Side-chain replacements in a nanobody against an EthD domain-containing protein

The target, an EthD domain-containing protein from Pleosporales: MTTTPAKPGVIVTVLYKRTPNLHFNLSYYLSHHFPLAKKLWEPHGMTDGYMVVPKPDSEFAYTVTMHWKDIQAWEEATGDQEEMAELTGDVKNFTNEMPVFVVGNVVS

The starting nanobody: DVQLQASGGGSVQAGGSLRLSCVASQNLNNFLILGWYRQVPGSQRERVALIFVTVITYAGSVEGRFTISRDNAKNSIYLQMNNLKPEDSAVYYCRADGLGKYWGQGTQVTVSS

Modelled complex:
Amino acid sequence: MTTTPAKPGVIVTVLYKRTPNLHFNLSYYLSHHFPLAKKLWEPHGMTDGYMVVPKPDSEFAYTVTMHWKDIQAWEEATGDQEEMAELTGDVKNFTNEMPVFVVGNVVS
Amino acid sequence: DVQLQASGGGSVQAGGSLRLSCVASQNLNNFLILGWYRQVPGSQRERVALIFVTVITYAGSVEGRFTISRDNAKNSIYLQMNNLKPEDSAVYYCRADGLGKYWGQGTQVTVSS
Repeated sequence: MTTTPAKPGVIVTVLYKRTPNLHFNLSYYLSHHFPLAKKLWEPHGMTDGYMVVPKPDSEFAYTVTMHWKDIQAWEEATGDQEEMAELTGDVKNFTNEMPVFVVGNVVS
Repeated sequence: DVQLQASGGGSVQAGGSLRLSCVASQNLNNFLILGWYRQVPGSQRERVALIFVTVITYAGSVEGRFTISRDNAKNSIYLQMNNLKPEDSAVYYCRADGLGKYWGQGTQVTVSS
């Protein structure tokens, strides 16, 4: 018997622009920030997360793709003040650039 | 360096409305959290309304009466306060969090019976 993961209702893409002054501690991100995000967000309905290193000529140095059950799950997770303070407060520990978020409904 | 300038406070009778404004010295997209807190003497600041990316949250005591919004072209966030009650009287502070945490100077709101 095989199970297929449910199709996400929402995908959230986090984008870190490639800039000349970018500092990004990938080791810290993978060992601390990403596990923290999974711990805090999976109970609210984040179903998958992928840290991606684009090719060197991309305008983005790093991207993160997160699958969410639906928009309500995303809103519940990001509406938790204490968890969001912990997550956003950790950004300075791995990068000097604020990310851009793209939140979208899955249509296909 | 981030500067936040809050304004729009004042005195109003219960049931009235006020609109608070906060102008940031930087593009609002430089911040992940934008919002408003309030404080009465002798108490800690309490959350009133926050914006994280696309998500807005309110304290239960103001939900349905207060609306937070932003205008990126003016680097401004607003708090529309309707149906004001005496318990809404406080100093209101705007907040912006990016790589650092920043607060405005606060603006007094006084609601009389």

The site spans the target's helical residues from Trp74 to Lys92, a loop from Thr95 to Met98, and the strand residues Phe101 and Val103. Numbering is sequential along each chain, with no antibody scheme. All structures are modelled, and every verdict on binding is a prediction from those models, not a measurement. Each variant is compared with the parent sequence, meaning the best design so far.

1. Q: What happens when the binder's Leu32, in CDR1, goes to Val? A: The result is a large predicted loss. Leu32 lies against the target's Thr88, Met98 and Phe101, whereas the Val variant cannot be placed reliably. Leucine's extra reach is probably needed to fill this largely nonpolar patch.

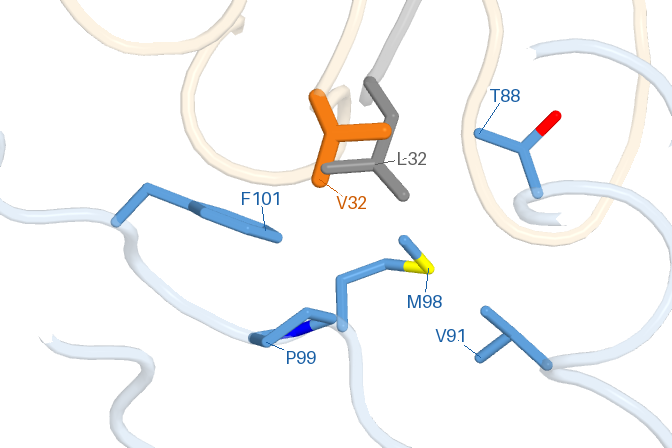
Leu32 to Val near the target's Thr88, Met98 and Phe101, with the old side chain gray, the new one orange and target residues blue. Only one of the repeated predictions is pictured each time, with dashes for its possible hydrogen bonds; a bond that most other predictions lack is treated as absent in the text.

2. Q: How does Val55 to Thr, in CDR2, fare? A: It gives a predicted gain and becomes the parent sequence. Val55 touches the target's Trp74, Glu75 and Thr78. Thr lets go of Trp74, keeps the others and hydrogen-bonds to Thr78, while the binder's Thr54 gains a hydrogen bond to Trp74. Adding a hydroxyl without changing shape seems to suit this partly polar helix face.

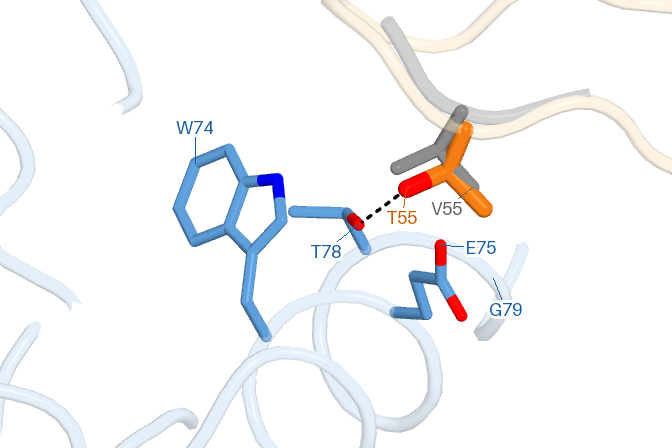
Val55 to Thr beside the target's Trp74, Glu75 and Thr78.

3. Q: What about Val53 to Lys, also in CDR2? A: This variant is expected to be a much weaker binder. Val53 rests on the target's Trp74 and Phe101, and with Lys no dependable complex emerges. Burying a charge against these aromatic rings is probably too costly.

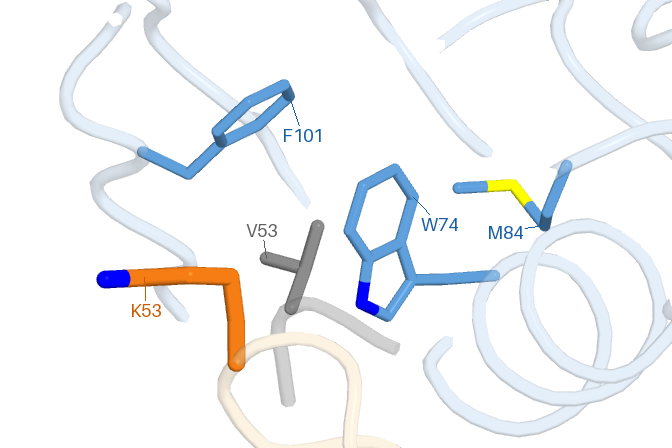
Val53 to Lys near the target's Trp74 and Phe101.

4. Q: What comes of Phe52 to Val in CDR2? A: A stronger binder is expected, and the replacement is carried forward. In the parent sequence Phe52 touches the target's Thr78 and Met84, and Val does the same. Elsewhere, the binder's Ile33 loses target Thr88, and its Thr57 loses target Gly79. These contacts do not explain the gain, though a smaller nonpolar group may fit more easily.

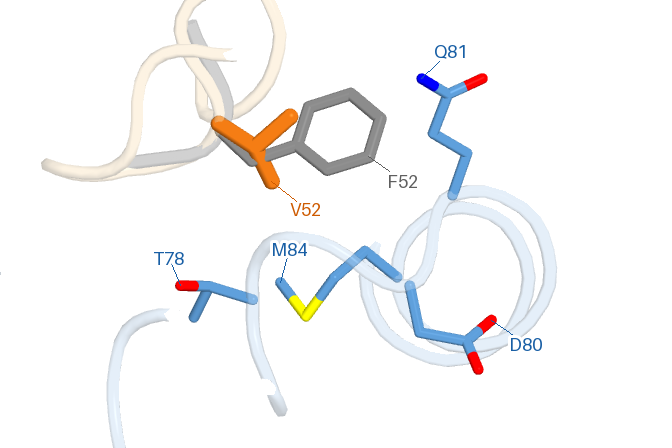
Phe52 to Val beside the target's Thr78 and Met84.

5. Q: How does the design respond to Thr54 to Arg in CDR2? A: It shows a predicted loss. Thr54 hydrogen-bonds to the target's Trp74 and leans on Val103, while Arg makes no lasting contact. A long, charged side chain apparently cannot reproduce the close fit of threonine's hydroxyl and methyl groups.

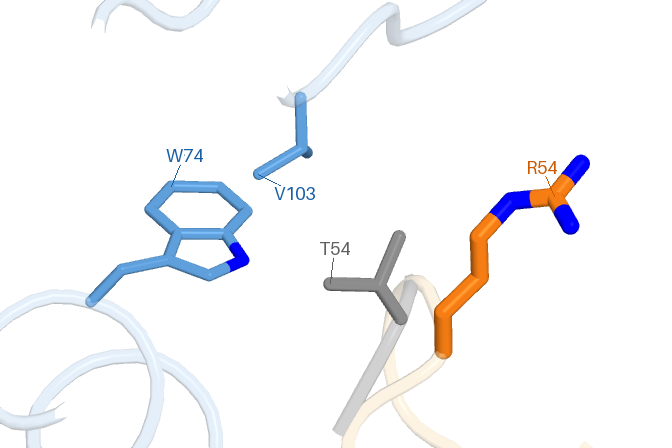
Thr54 to Arg near the target's Trp74 and Val103.

6. Q: What does Leu99 to Ile do in CDR3? A: The variant is expected to bind more weakly. Leu99 meets the target's Lys92, Asn96 and Met98, and Ile no longer reaches Lys92. The two are equal in size and both nonpolar, so branching nearer the backbone is the likely drawback.

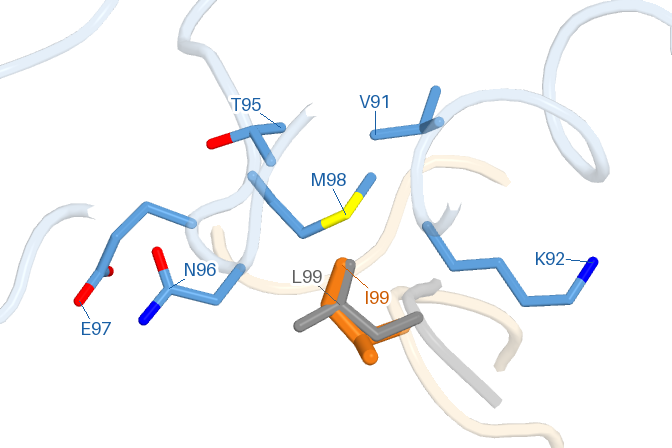
Leu99 to Ile with the target's Lys92, Asn96 and Met98.

7. Q: And Gly98 to Met, next door in the binder's CDR3? A: The predicted loss is large. The glycine only grazes the target's Thr88 and Met98, and its replacement leaves no trustworthy binding arrangement. There may be little room for a side chain, or the loop may need a backbone shape that glycine adopts most easily.

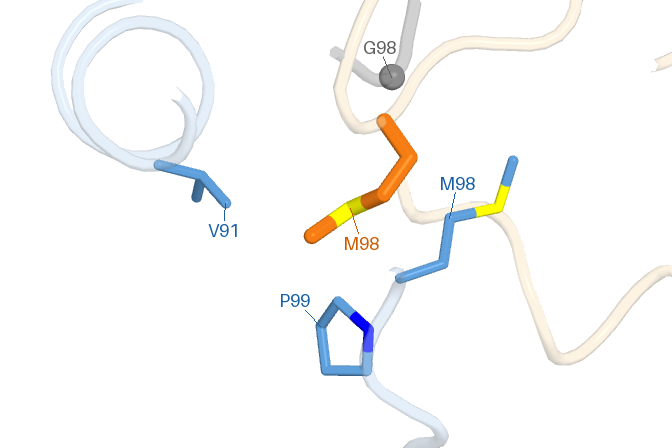
The binder's Gly98 to Met near the target's Val91, Met98 and Pro99.

8. Q: Where does Thr55 to His leave the design? A: It is expected to be a far weaker binder. His still sits against the target's Glu75 and Thr78, but threonine's hydrogen bond to Thr78 disappears. The bulky ring probably cannot put a polar atom where that bond requires it.

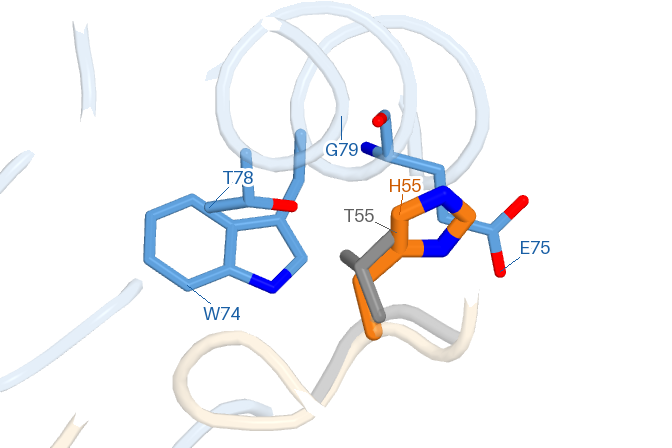
Thr55 to His beside the target's Glu75 and Thr78.

9. Q: What follows from the binder's Gly98 to Lys? A: A large predicted loss follows. Lys presses on the target's Met98, which glycine only brushes, but the binder's Leu50 loses its contact with target Gln81. A long side chain here may disturb how the nanobody sits, at a cost beyond anything the added contact returns.

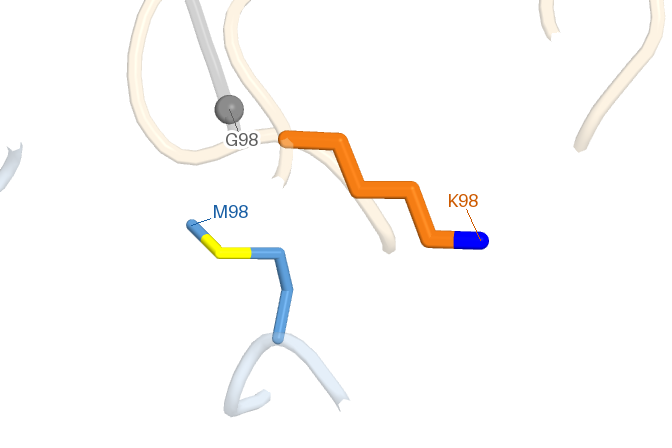
The binder's Gly98 to Lys beside the target's Met98.

10. Q: What is the effect of Val52 to Asp? A: Predicted binding falls sharply. Valine nestles against the target's Thr78 and Met84, but the Asp variant finds no convincing placement. A carboxylate pressed against methionine would probably give up water without gaining a charged partner.

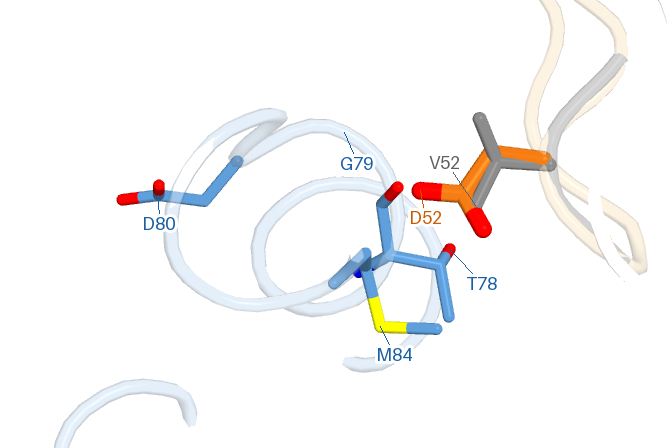
Val52 to Asp, laid onto the earlier design's pose, near the target's Thr78 and Met84.

11. Q: How does Leu50 to Thr, in CDR2, turn out? A: It brings a predicted gain and joins the parent sequence. Leu50 simply rests against the target's Gln81, whereas Thr hydrogen-bonds to it. The binder's Ile33 also regains contact with target Thr88. A small hydroxyl-bearing residue seems a better partner for this polar glutamine than a hydrocarbon is.

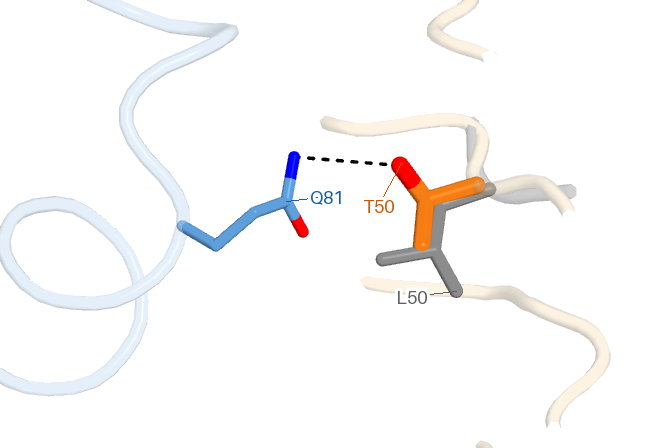
Leu50 to Thr beside the target's Gln81.

12. Q: What happens with Thr55 to Asn? A: Predicted binding is about the same, so Thr stays. Asn keeps the hydrogen bond to the target's Thr78 and the contact with Glu75. It gives up close packing against Thr78 but adds a hydrogen bond to the Glu75 backbone, and these changes plausibly cancel.

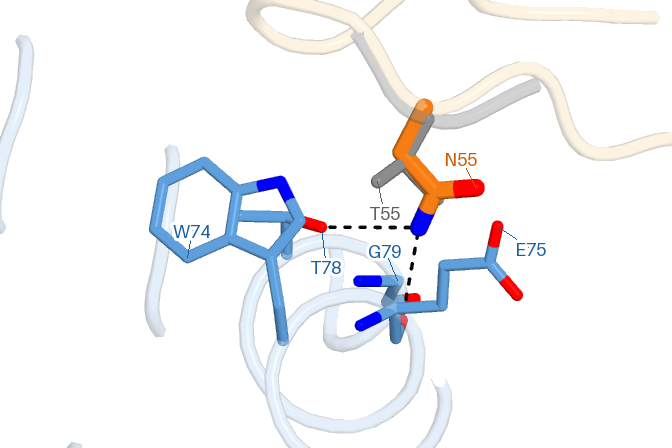
Thr55 to Asn beside the target's Glu75 and Thr78.

13. Q: And Thr55 to Ser? A: This one is expected to be a weaker binder. Ser also hydrogen-bonds to the target's Thr78 and touches Glu75. Lacking threonine's methyl group, however, it loses the snug fit against Thr78, and unlike Asn it adds nothing in return. The hydrogen bond alone appears insufficient to match Thr.

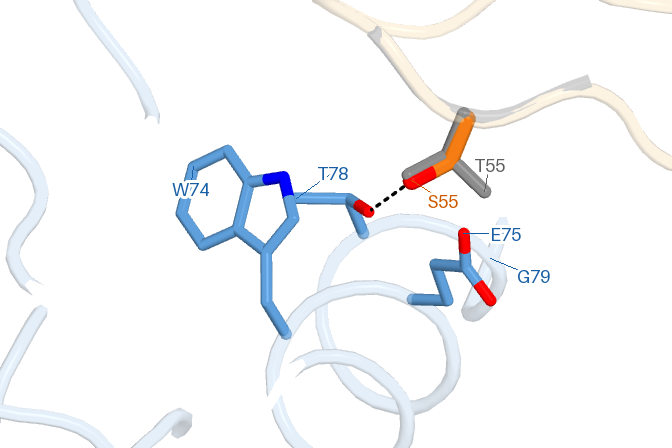
Thr55 to Ser beside the target's Glu75 and Thr78.

14. Q: How does Leu99 to Val compare with the parent sequence? A: The outcome is a predicted loss. In this parent sequence, Leu99 contacts the target's Val91 as well as Lys92, Asn96 and Met98, and the shorter Val misses Val91. Like Ile, it branches near the backbone and covers less of the site, suggesting that leucine's shape matters.

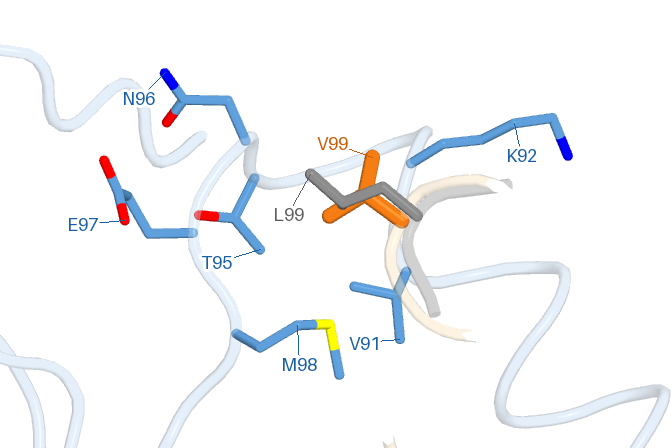
Leu99 to Val with the target's Val91, Lys92, Asn96 and Met98.

15. Q: What does Val52 to Lys do? A: A much weaker binder is expected. Valine's fit against the target's Thr78 and Met84 gives way to a complex that cannot be modelled with confidence. Since Asp behaves similarly, this spot seems to reject charge of either sign.

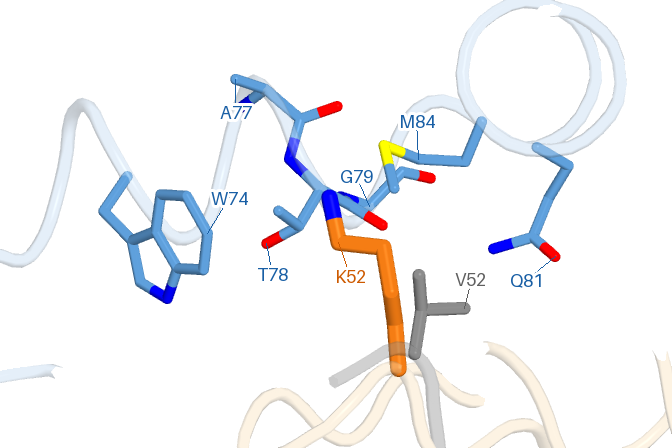
Val52 to Lys, laid onto the earlier design's pose, near the target's Thr78 and Met84.

16. Q: What comes of Val53 to Leu? A: There is essentially no predicted change, and Val is retained. Both residues lie against the target's Trp74 and Phe101. Set beside the Lys result, this suggests that the aromatic patch needs a nonpolar partner but allows some variation in size.

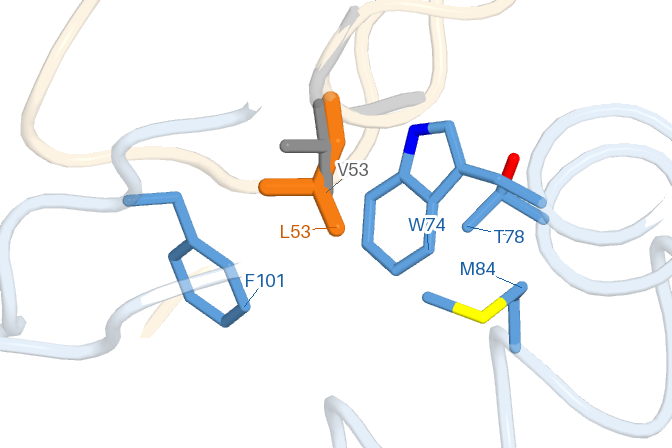
Val53 to Leu beside the target's Trp74 and Phe101.

17. Q: How does Asn29 to Ile, in CDR1, fare? A: Predicted binding holds level, and the parent sequence stands. Asn29 skims the target's Met98, and Ile comes only marginally into contact with Met98 and Pro99. The position is probably too peripheral for a nonpolar group to bury useful surface.

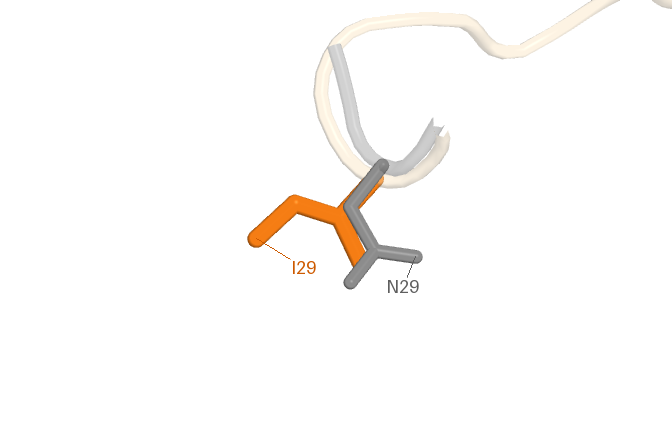
Asn29 to Ile, with no target residue close enough to be drawn.

18. Q: What is the result of the binder's Gly98 to Ala? A: It is a predicted loss, milder than with Met or Lys. Ala makes firmer contact than glycine with the target's Met98, and the binder's Thr57 picks up target Gly79. The added contacts do not account for the decline. That even a methyl group carries a cost fits either tight space or a need for glycine's backbone freedom.

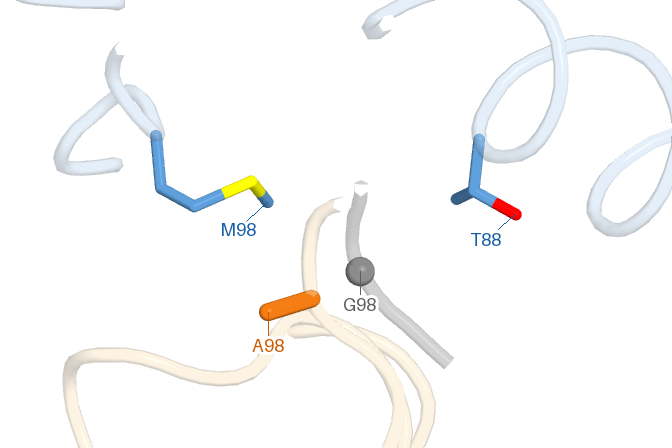
The binder's Gly98 to Ala near the target's Thr88 and Met98.

The best design is variant 11, which combines Val55 to Thr, Phe52 to Val and Leu50 to Thr. Its interface is modelled with confidence, and it is expected to be a far stronger binder than the starting nanobody.

Its sequence: DVQLQASGGGSVQAGGSLRLSCVASQNLNNFLILGWYRQVPGSQRERVATIVVTTITYAGSVEGRFTISRDNAKNSIYLQMNNLKPEDSAVYYCRADGLGKYWGQGTQVTVSS

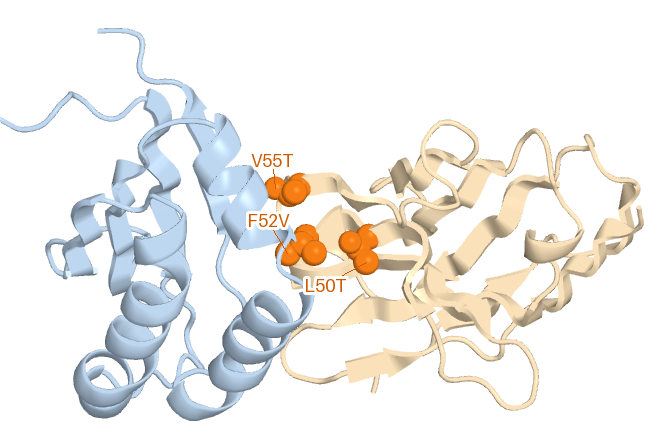
The whole final complex, with the target pale blue, the binder pale orange and the side chains that differ from the start as orange spheres.

What does this target want from a binder? The predictions favor well-fitted nonpolar side chains alongside small hydrogen-bonding ones. Among the nonpolar positions, the binder's Leu32 covers the target's Thr88, Met98 and Phe101, and its Leu99 spans target Val91, Lys92, Asn96 and Met98. In CDR2, position 52 does best with a compact Val against target Thr78 and Met84, while position 53 takes Val or Leu against target Trp74 and Phe101. The binder's Ile33 and framework Arg47 also make contact but are untested.

For hydrogen bonds, the predictions favor Thr at binder positions 50, 54 and 55, paired with the target's Gln81, Trp74 and Thr78 respectively, with Asn a comparable choice at 55. They argue against charge at binder positions 52 and 53, Arg at 54, His or Ser at 55, and Val at 32. In CDR3, they disfavor Ile or Val at 99 and support keeping glycine at 98, where every replacement tried is expected to weaken binding.